The target is poly [ADP-ribose] polymerase 1.

Target sequence: MGSSHHHHHHSSGLVPRGSHMSADKPLSNMKILTLGKLSRNKDEVKAMIEKLGGKLTGTANKASLCISTKKEVEKMNKKMEEVKEANIRVVSEDFLQDVSASTKSLQELFLAHILSPWGAEVKGSAEPVEV

Starting minibinder: QLRKLLENEDLSDEERMLLIMMDIFQYLYEIYEDMAEAQAGSPLARILEMFMDFFDDMEEFLDERLEEAREERRRRQRQ

The predicted pose of the binder on its target:
């Protein structure tokens, strides 16, 4: 029976988690929303996300990323509109496959797979990042 | 949000009902998700997650129906 007090304890919103993420858990601390008919079934996608250290959520306001399709972004149905209002970046399903197989940074993979015109935050890198 | 979608005067009665139902299931999903997180590691968390899965499946089903209803409305309006 409990209601959670709040999950607003994201002080400052962005907390550095180390400059180098493990290749085994590149999605650690990320909650990921999926929308639409993907090529993999829902249980398979959930397992891929969890293997990479992430967690599936159905709550747009909790999500750091949305995995979907170009068609779903173009349709802008109810849940996609919530994703846009929450400013959640949308990427293709191939992002998951490339995260597990690639040596590229998450930022490079986000840019390579982005589907949405929103959520592309410009992060000024204060330090050079080797690609 | 839901309020903006319901204020669209062109929606059919079916579309309005589907949107309301989807919002209810999303609300229930979020409540159960918060409870499951508070009960992490407990057998209760797994039960709560089963309900979350059901709510998510219902939303998916309703979204498919909503798309069908929108297509029917657009087809009628273009004749």
């Amino acid at each position: 029976m409990g209601s959670s007090h709040h999950h607003h304890h994201h002080s400052s919103g962005l907390v550095p988690r180390g400059s180098h993420m493990s290749a085994d858990k590149p999605l650690s601390n990320m909650k990921i929303l999926t929308l639409g008919k993907l090529s993999r079934n829902k249980d398979e996608v959930k397992a891929m996300i969890e293997k990479l250290g992430g967690k599936l959520t159905g709550t747009a306001n909790k999500a750091s990323l949305c995995i979907s399709t170009k068609k779903e972004v173009e349709k802008m149905n109810k849940k996609m509109e919530e994703v846009k209002e929450a400013n959640i970046r949308v990427v293709s399903e191939d992002f998951l496959q490339d995260v597990s197989a690639s040596t590229k940074s998450l930022q490079e993979l986000f840019l390579a797979h982005i589907l949405s015109p929103w959520g592309a935050e410009v992060k000024g890198s204060a330090e050079p990042v080797e690609v | 949000q839901l309020r903006k979608l319901l204020e669209n005067e062109d929606l059919s009665d079916e579309e309005r009902m589907l949107l309301i139902m989807m919002d209810i299931f999303q609300y229930l999903y979020e409540i159960y998700e918060d409870m499951a997180e508070a009960q992490a590691g407990s057998p209760l968390a797994r039960i709560l997650e089963m309900f979350m899965d059901f709510f998510d499946d219902m939303e998916e089903f309703l979204d498919e129906r909503l798309e069908e209803a929108r297509e029917e409305r657009r087809r009628r309006q273009r004749q």

Nothing here has been measured: the structures and all effects on binding are a model's predictions.

## Variant 1: Met35Ser, Glu64Phe

The binder's Met35, in helix 2, has no lasting contact with the target, while Glu64, in helix 3, forms a salt bridge with the target's Lys37. The variant comes out level in the prediction, so the starting sequence remains the working design. Neither new side chain holds a contact, which suggests that the Lys37 bridge is dispensable.

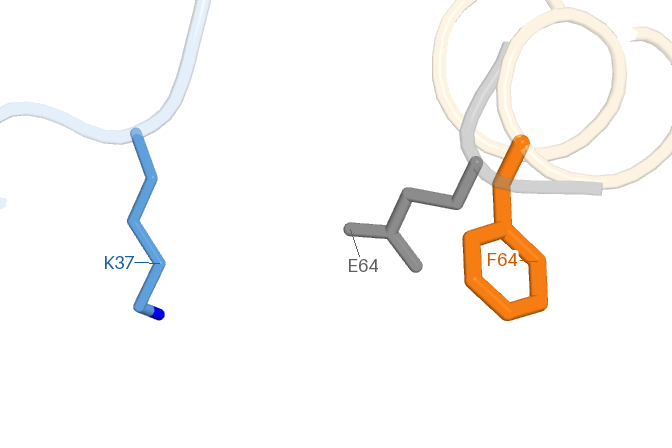
Glu64Phe near the target's Lys37, with the old side chain gray, the new one orange and target residues blue. The close-ups each come from a single predicted structure, whose polar contacts are dashed; some don't hold up in repeat predictions, and the text doesn't count them.

## Variant 2: Gln26Glu, Glu30Lys, Glu33Arg, Asp34Asn

These replacements line helix 2. Gln26 hydrogen-bonds to the target's Gly58 backbone, Glu30 rests against Thr59, and Glu33 hydrogen-bonds to Thr57 and Thr59. Glu33 and Asp34 both pair with the target's Lys62.

The prediction puts this variant far behind, and the model cannot place it reliably. Swapping acids for bases beside Lys62 plausibly turns attraction into repulsion, though no single replacement can be blamed.

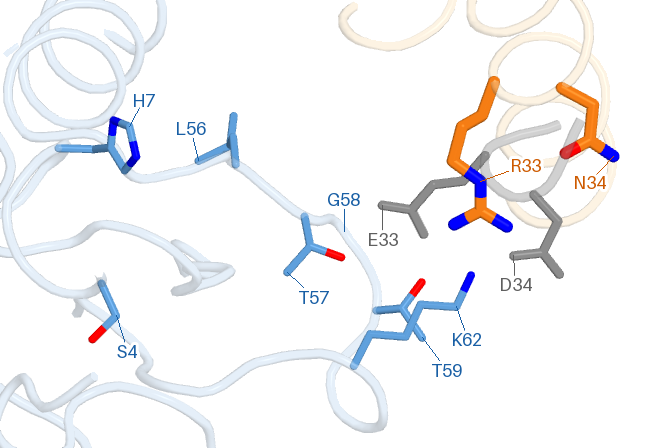
Glu33Arg and Asp34Asn beside the target's Thr57, Gly58, Thr59 and Lys62.

## Variant 3: Leu2Met, Asp63Pro

Leu2, in helix 1, grazes the target's Lys78, and Asp63, in helix 3, lies near the like-charged target Glu72. The pair comes out far behind in the prediction. Neither new residue keeps a contact, and the binder shifts, losing Leu19's packing on Lys78 and Asp57's bridge to Lys42. Proline is the likelier cause, since it breaks a helix's backbone hydrogen bonding.

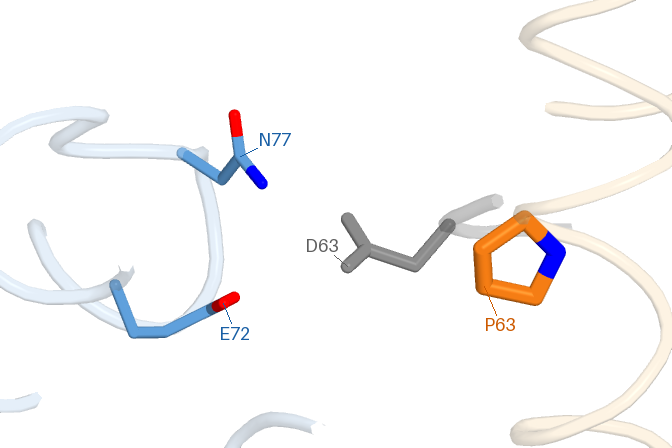
Asp63Pro near the target's Glu72 and Asn77.

## Variant 4: Gln26Met, Asp56Ala, Glu59Gln, Glu67Arg

Gln26 bonds to the target's Gly58 backbone. In helix 3, Asp56 and Glu59 pair with the target's Lys42 and Lys79 respectively, and Glu67 lies against Lys75. The predicted result is about a tie, and the working design stays.

In a shifted pose, Met26 leans on Thr59, Ala56 hardly reaches Lys42, and Gln59 hydrogen-bonds to Lys79. Arg67 packs against Asn77 and the like-charged Lys75. New contacts, including a bridge from the binder's Glu49 to Lys46, may offset the lost ones.

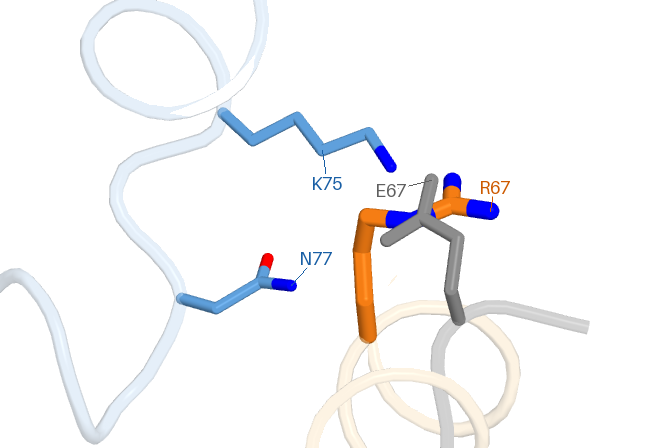
Glu67Arg beside the target's Lys75 and Asn77.

## Variant 5: Leu5Trp, Glu37Asp

Leu5, in helix 1, only brushes the target's Lys78, while Glu37, in helix 2, bridges to Lys31 and Lys62. This variant comes out ahead in the prediction and becomes the working design.

Trp5 packs against Lys78 and hydrogen-bonds to the target's Glu81, and the shorter Asp37 switches to Lys55. The binder's Lys4 also gains a bridge to Glu85, and Asp63 meets Asn77 and the Lys78 backbone. Tryptophan plausibly helps by covering the lysine's hydrocarbon stem while offering its ring NH to an acid, but its share cannot be separated from that of Asp37.

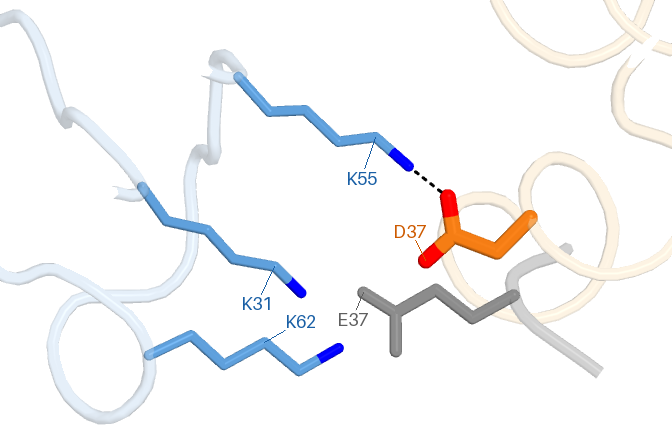
Glu37Asp among the target's Lys31, Lys55 and Lys62.

## Variant 6: Glu60Ile

In the working design, helix 3's Glu60 skims the target's Gly36 and Lys37. With isoleucine there, the design falls far behind in the prediction. Ile60 holds no contact, the binder's Met22 leaves Lys78 and Lys79, and Lys4 loses Glu85. The faint original contacts do not explain so large a drop. The acid may matter for its attraction to nearby lysines, such as Lys42, its partner in the starting design.

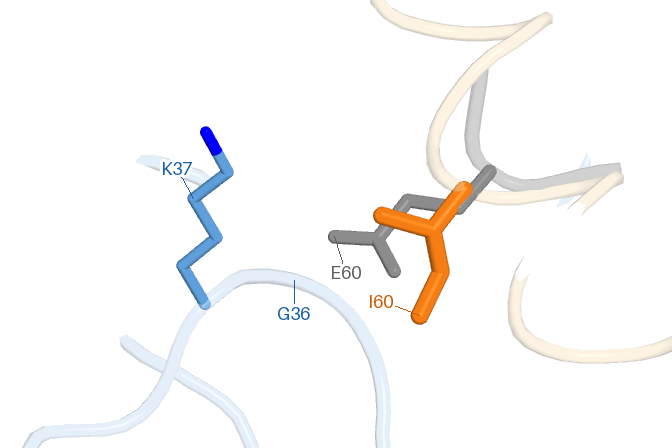
Glu60Ile near the target's Gly36 and Lys37.

## Variant 7: Glu49Lys, Glu64Leu

Both acids are in helix 3. Glu49 pairs with the target's Lys46, and Glu64 now pairs with Lys75, close to the target's Glu72. The variant lands far behind in the prediction. Both bridges vanish, along with Met22's packing on Lys78. Since variant 1 tolerated a hydrophobic residue at 64, the charge reversal facing Lys46 is the stronger suspect, although Glu64 had a different partner then.

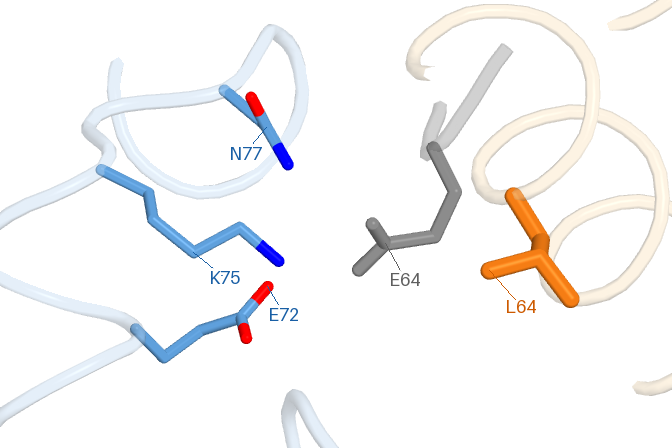
Glu64Leu near the target's Glu72, Lys75 and Asn77.

## Variant 8: Glu67Asn

Glu67, in helix 3, rests against the target's Asn77. The prediction puts the replacement ahead, and it joins the working design. Asn67 keeps that packing, and one turn along, the binder's Arg70 gains a hydrogen bond to the Met76 backbone. A short, neutral amide may fit this target loop better and let the arginine settle.

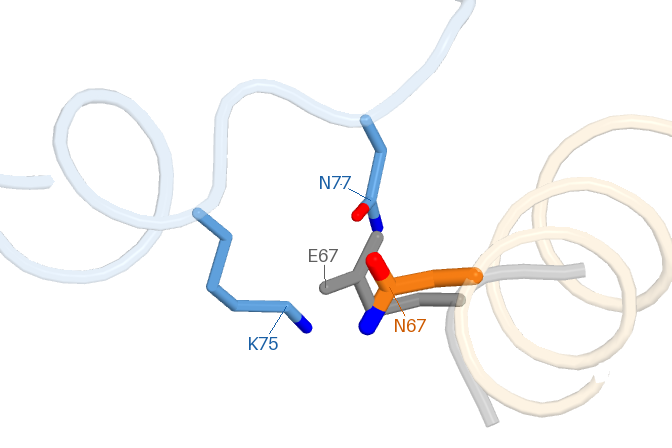
Glu67Asn beside the target's Lys75 and Asn77.

## Variant 9: Met22Gln

Met22, in helix 2, packs against the target's Lys78 and Lys79. Glutamine comes out behind in the prediction. It holds neither lysine, and the binder's Asp63 loses Asn77 and the Lys78 backbone, despite new polar contacts elsewhere. The two side chains are similar in length, so methionine's advantage is probably its nonpolar surface against the lysine stems.

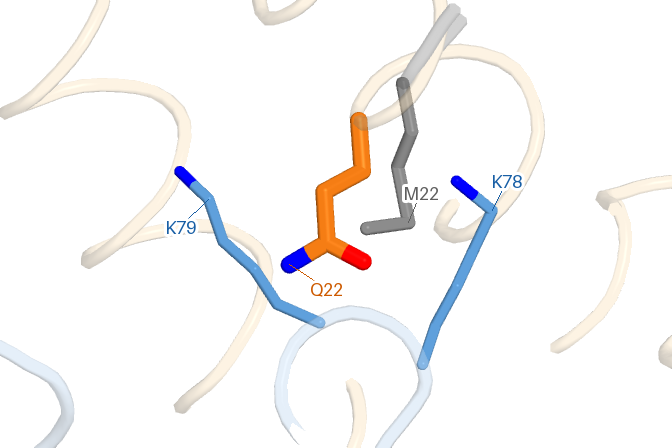
Met22Gln beside the target's Lys78 and Lys79.

## Variant 10: Lys4Ser, Gln26His, Glu59Asp, Asp63Ser

Lys4 pairs with the target's Glu85, Gln26 hydrogen-bonds to Thr59 and Lys79, and Glu59 bridges to Lys79. Asp63 packs against Asn77 and Lys79 and bonds to the backbone of Lys78 and Lys79.

Together the replacements come out far behind in the prediction, and the binder shifts. Asp59 keeps its bridge, but Ser4 holds nothing, His26 only packs against Lys79, and Ser63 scarcely reaches Asn77. Losing the hydrogen bonds around this loop is a plausible cause, though none of the replacements is isolated.

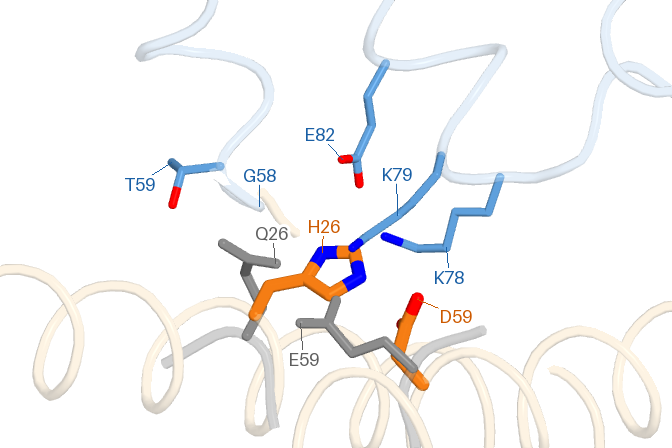
Gln26His and Glu59Asp with the target's Gly58, Thr59, Lys78, Lys79 and Glu82.

## Variant 11: Asp63Gln

Asp63 sits against the target's Asn77 to Lys79 stretch, bonding to its backbone. The variant comes out about even in the prediction and is not carried forward. Gln63 gives up Lys79 but keeps the Asn77 packing and the Lys78 backbone bond. Reaching that backbone with a polar group may matter more than carrying a charge.

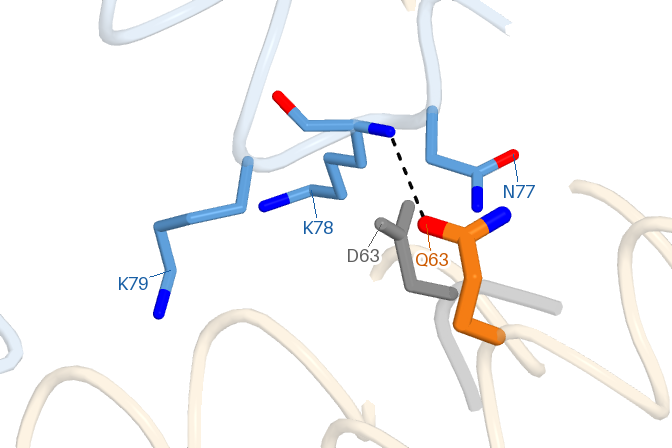
Asp63Gln against the target's Asn77, Lys78 and Lys79.

## Variant 12: Tyr29His, Glu30Pro, Glu33Asp, Glu64Met

In helix 2, Tyr29 lies on the target's Gly58 and bonds to its backbone, Glu30 touches Thr59, and Glu33 holds Thr57, Thr59 and Lys62. Helix 3's Glu64 pairs with Lys75.

This set comes out far behind in the prediction, with no dependable binding position. Proline probably distorts helix 2, and the shorter side chains at 29 and 33 may fall short of their partners, but these effects cannot be told apart.

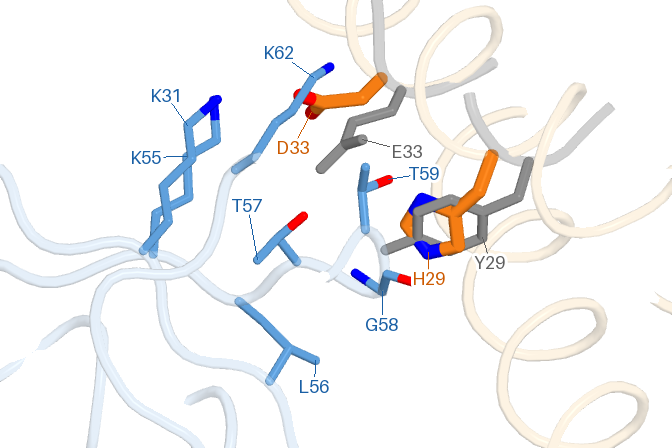
Glu33Asp and Tyr29His, laid onto the earlier design's pose, near the target's Thr57, Gly58, Thr59 and Lys62.

## Variant 13: Leu19Phe, Leu66Phe, Asn67Asp, Arg70Lys

Leu19 in helix 2 and Leu66 in helix 3 both pack against the target's Lys78. Asn67 touches Asn77, and Arg70 holds the Met76 backbone and Glu81. The prediction leaves the variant roughly level, and the working design is unchanged.

Phe19 stays on Lys78, whereas Phe66 loses it. Asp67 bridges to Lys75 and bonds to Asn77, while Lys70 trades the arginine's partners for Asn77. Gains and losses may simply cancel.

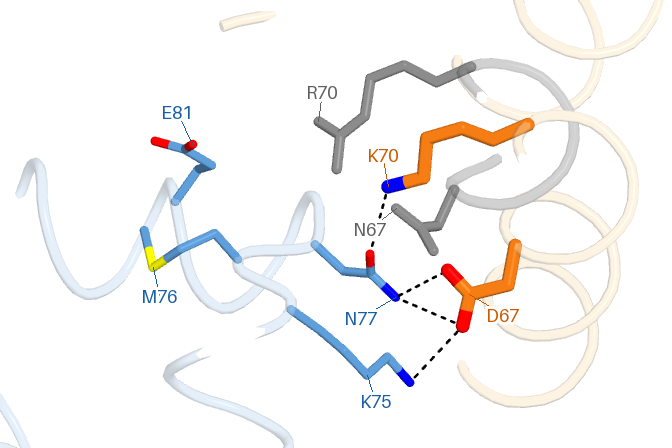
Arg70Lys and Asn67Asp beside the target's Lys75, Met76, Asn77 and Glu81.

## Variant 14: Gln26Glu, Asp63Gln, Asn67Asp, Glu72Arg

Gln26 bonds to the target's Thr59 and Lys79, Asp63 holds Asn77 through Lys79, and Asn67 touches Asn77. The binder's own Glu72 has no regular partner. The combination ends up behind in the prediction.

Glu26 bridges to Lys78 and Lys79 but lies near the target's acidic Glu82. Gln63 behaves as in variant 11, Asp67 makes only glancing contact, Arg72 makes none that lasts, and Arg70 loses the Met76 backbone. Asp63Gln alone made little difference, so the cost probably involves the other replacements.

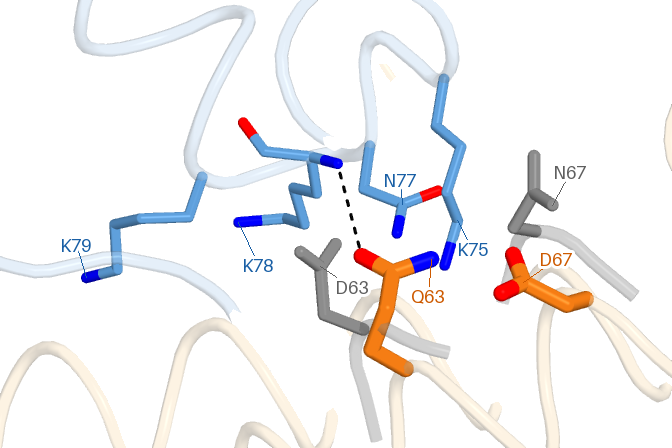
Asp63Gln and Asn67Asp near the target's Lys75, Asn77, Lys78 and Lys79.

## Variant 15: Glu9Pro, Leu19Phe, Glu30Asp, Asp34Glu

Glu9 sits in a binder loop with no lasting target contact. In helix 2, Leu19 packs against the target's Lys78, Glu30 rests on Thr59, and Asp34 pairs with Lys62. The variant comes out ahead in the prediction, and all its replacements enter the working design.

Phe19 keeps Lys78, Asp30 hydrogen-bonds to Thr59, and Arg70 gains the Lys75 backbone. Pro9 and Glu34 hold no contact, while Lys4 loses Glu85 and Glu33 loses its bond to Thr59. Aspartate's reach may suit the threonine, and proline may stiffen the loop, but neither is tested alone.

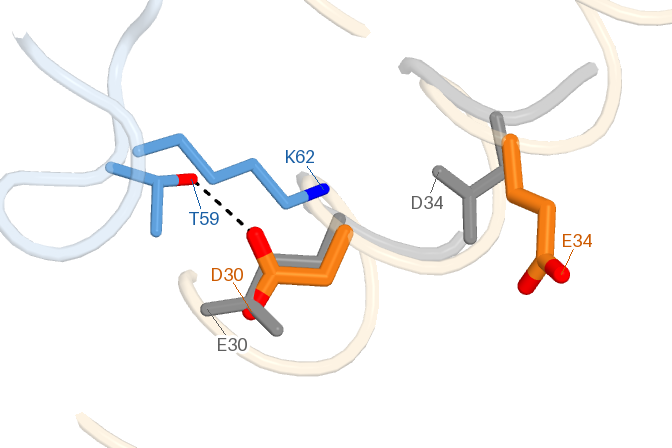
Glu30Asp and Asp34Glu near the target's Thr59 and Lys62.

## Variant 16: Glu34Asn, Asn67Asp

Glu34 has no steady partner, and Asn67 packs against the target's Asn77. In the prediction, this pair comes out behind. Asn34 gains a hydrogen bond to Lys62, Asp67 keeps the packing, and Glu33 regains Thr59, so the contacts do not explain the drop. Removing an acid near Lys62 or putting one back at 67 could each contribute.

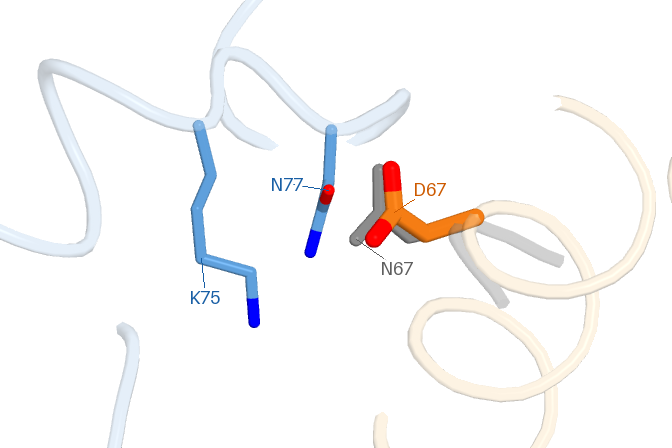
Asn67Asp beside the target's Lys75 and Asn77.

## Variant 17: Lys4Arg

Lys4, in helix 1, now has no lasting target contact. Arginine comes out neither ahead nor behind in the prediction and is not kept. It restores the bridge to the target's Glu85, but an exposed pair at the edge of the interface probably adds little.

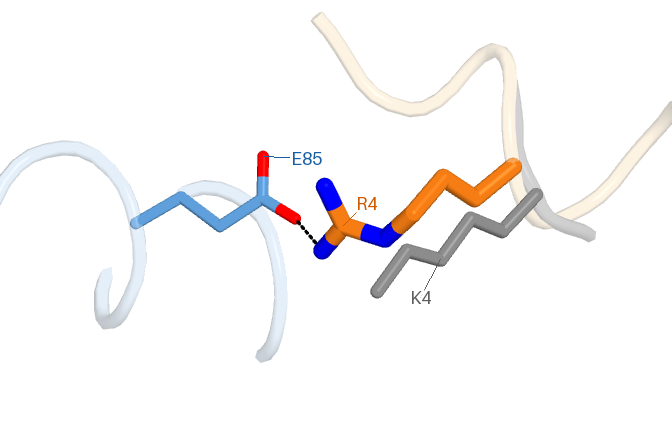
Lys4Arg near the target's Glu85.

## The resulting design

The best design overall is variant 15, which comes out far ahead of the start in the prediction and has a confidently modelled interface. It carries Leu5Trp, Glu9Pro, Leu19Phe, Glu30Asp, Asp34Glu, Glu37Asp and Glu67Asn.

Final sequence: QLRKWLENPDLSDEERMLFIMMDIFQYLYDIYEEMADAQAGSPLARILEMFMDFFDDMEEFLDERLNEAREERRRRQRQ

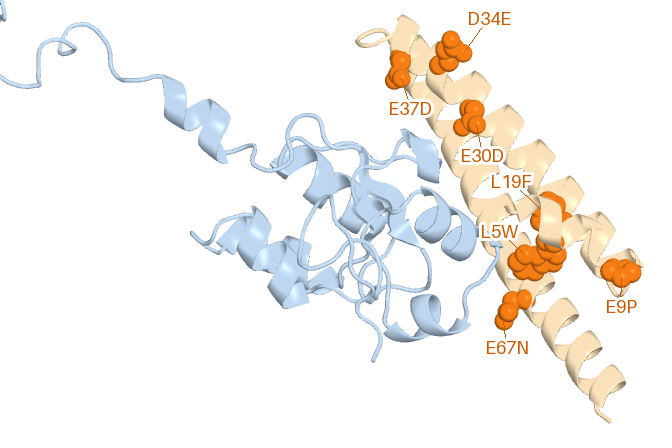
The final complex, with the target pale blue, the binder pale orange and side chains that differ from the start as orange spheres.

## What this target wants from a binder

The predictions favor nonpolar side chains around the stem of the target's Lys78, supplied by the binder's Trp5, Phe19, Met22 and Leu66. The evidence is most direct for Met22, where glutamine falls behind.

Beside that patch, they favor polar groups that reach the target's Lys75 to Lys79 stretch: aspartate or glutamine at 63, asparagine rather than glutamate at 67, and arginine or perhaps lysine at 70. On helix 2, Gln26, Tyr29, Asp30 and Glu33 hydrogen-bond along the target's Thr57 to Thr59, and both sweeping changes to that face lose a reliable pose.

Acids suit the surrounding lysines: binder position 33 faces Lys62, 37 faces Lys55, 59 faces Lys79, and 56, 57 and 60 face Lys42. Glu60 is worth keeping even when its contacts look faint.

The predictions argue against proline inside the contacting helices and bases facing Lys46 or Lys62, though these were tried only alongside other replacements. They also give little reason to chase salt bridges for their own sake, since Arg4 adds one and comes out no further ahead.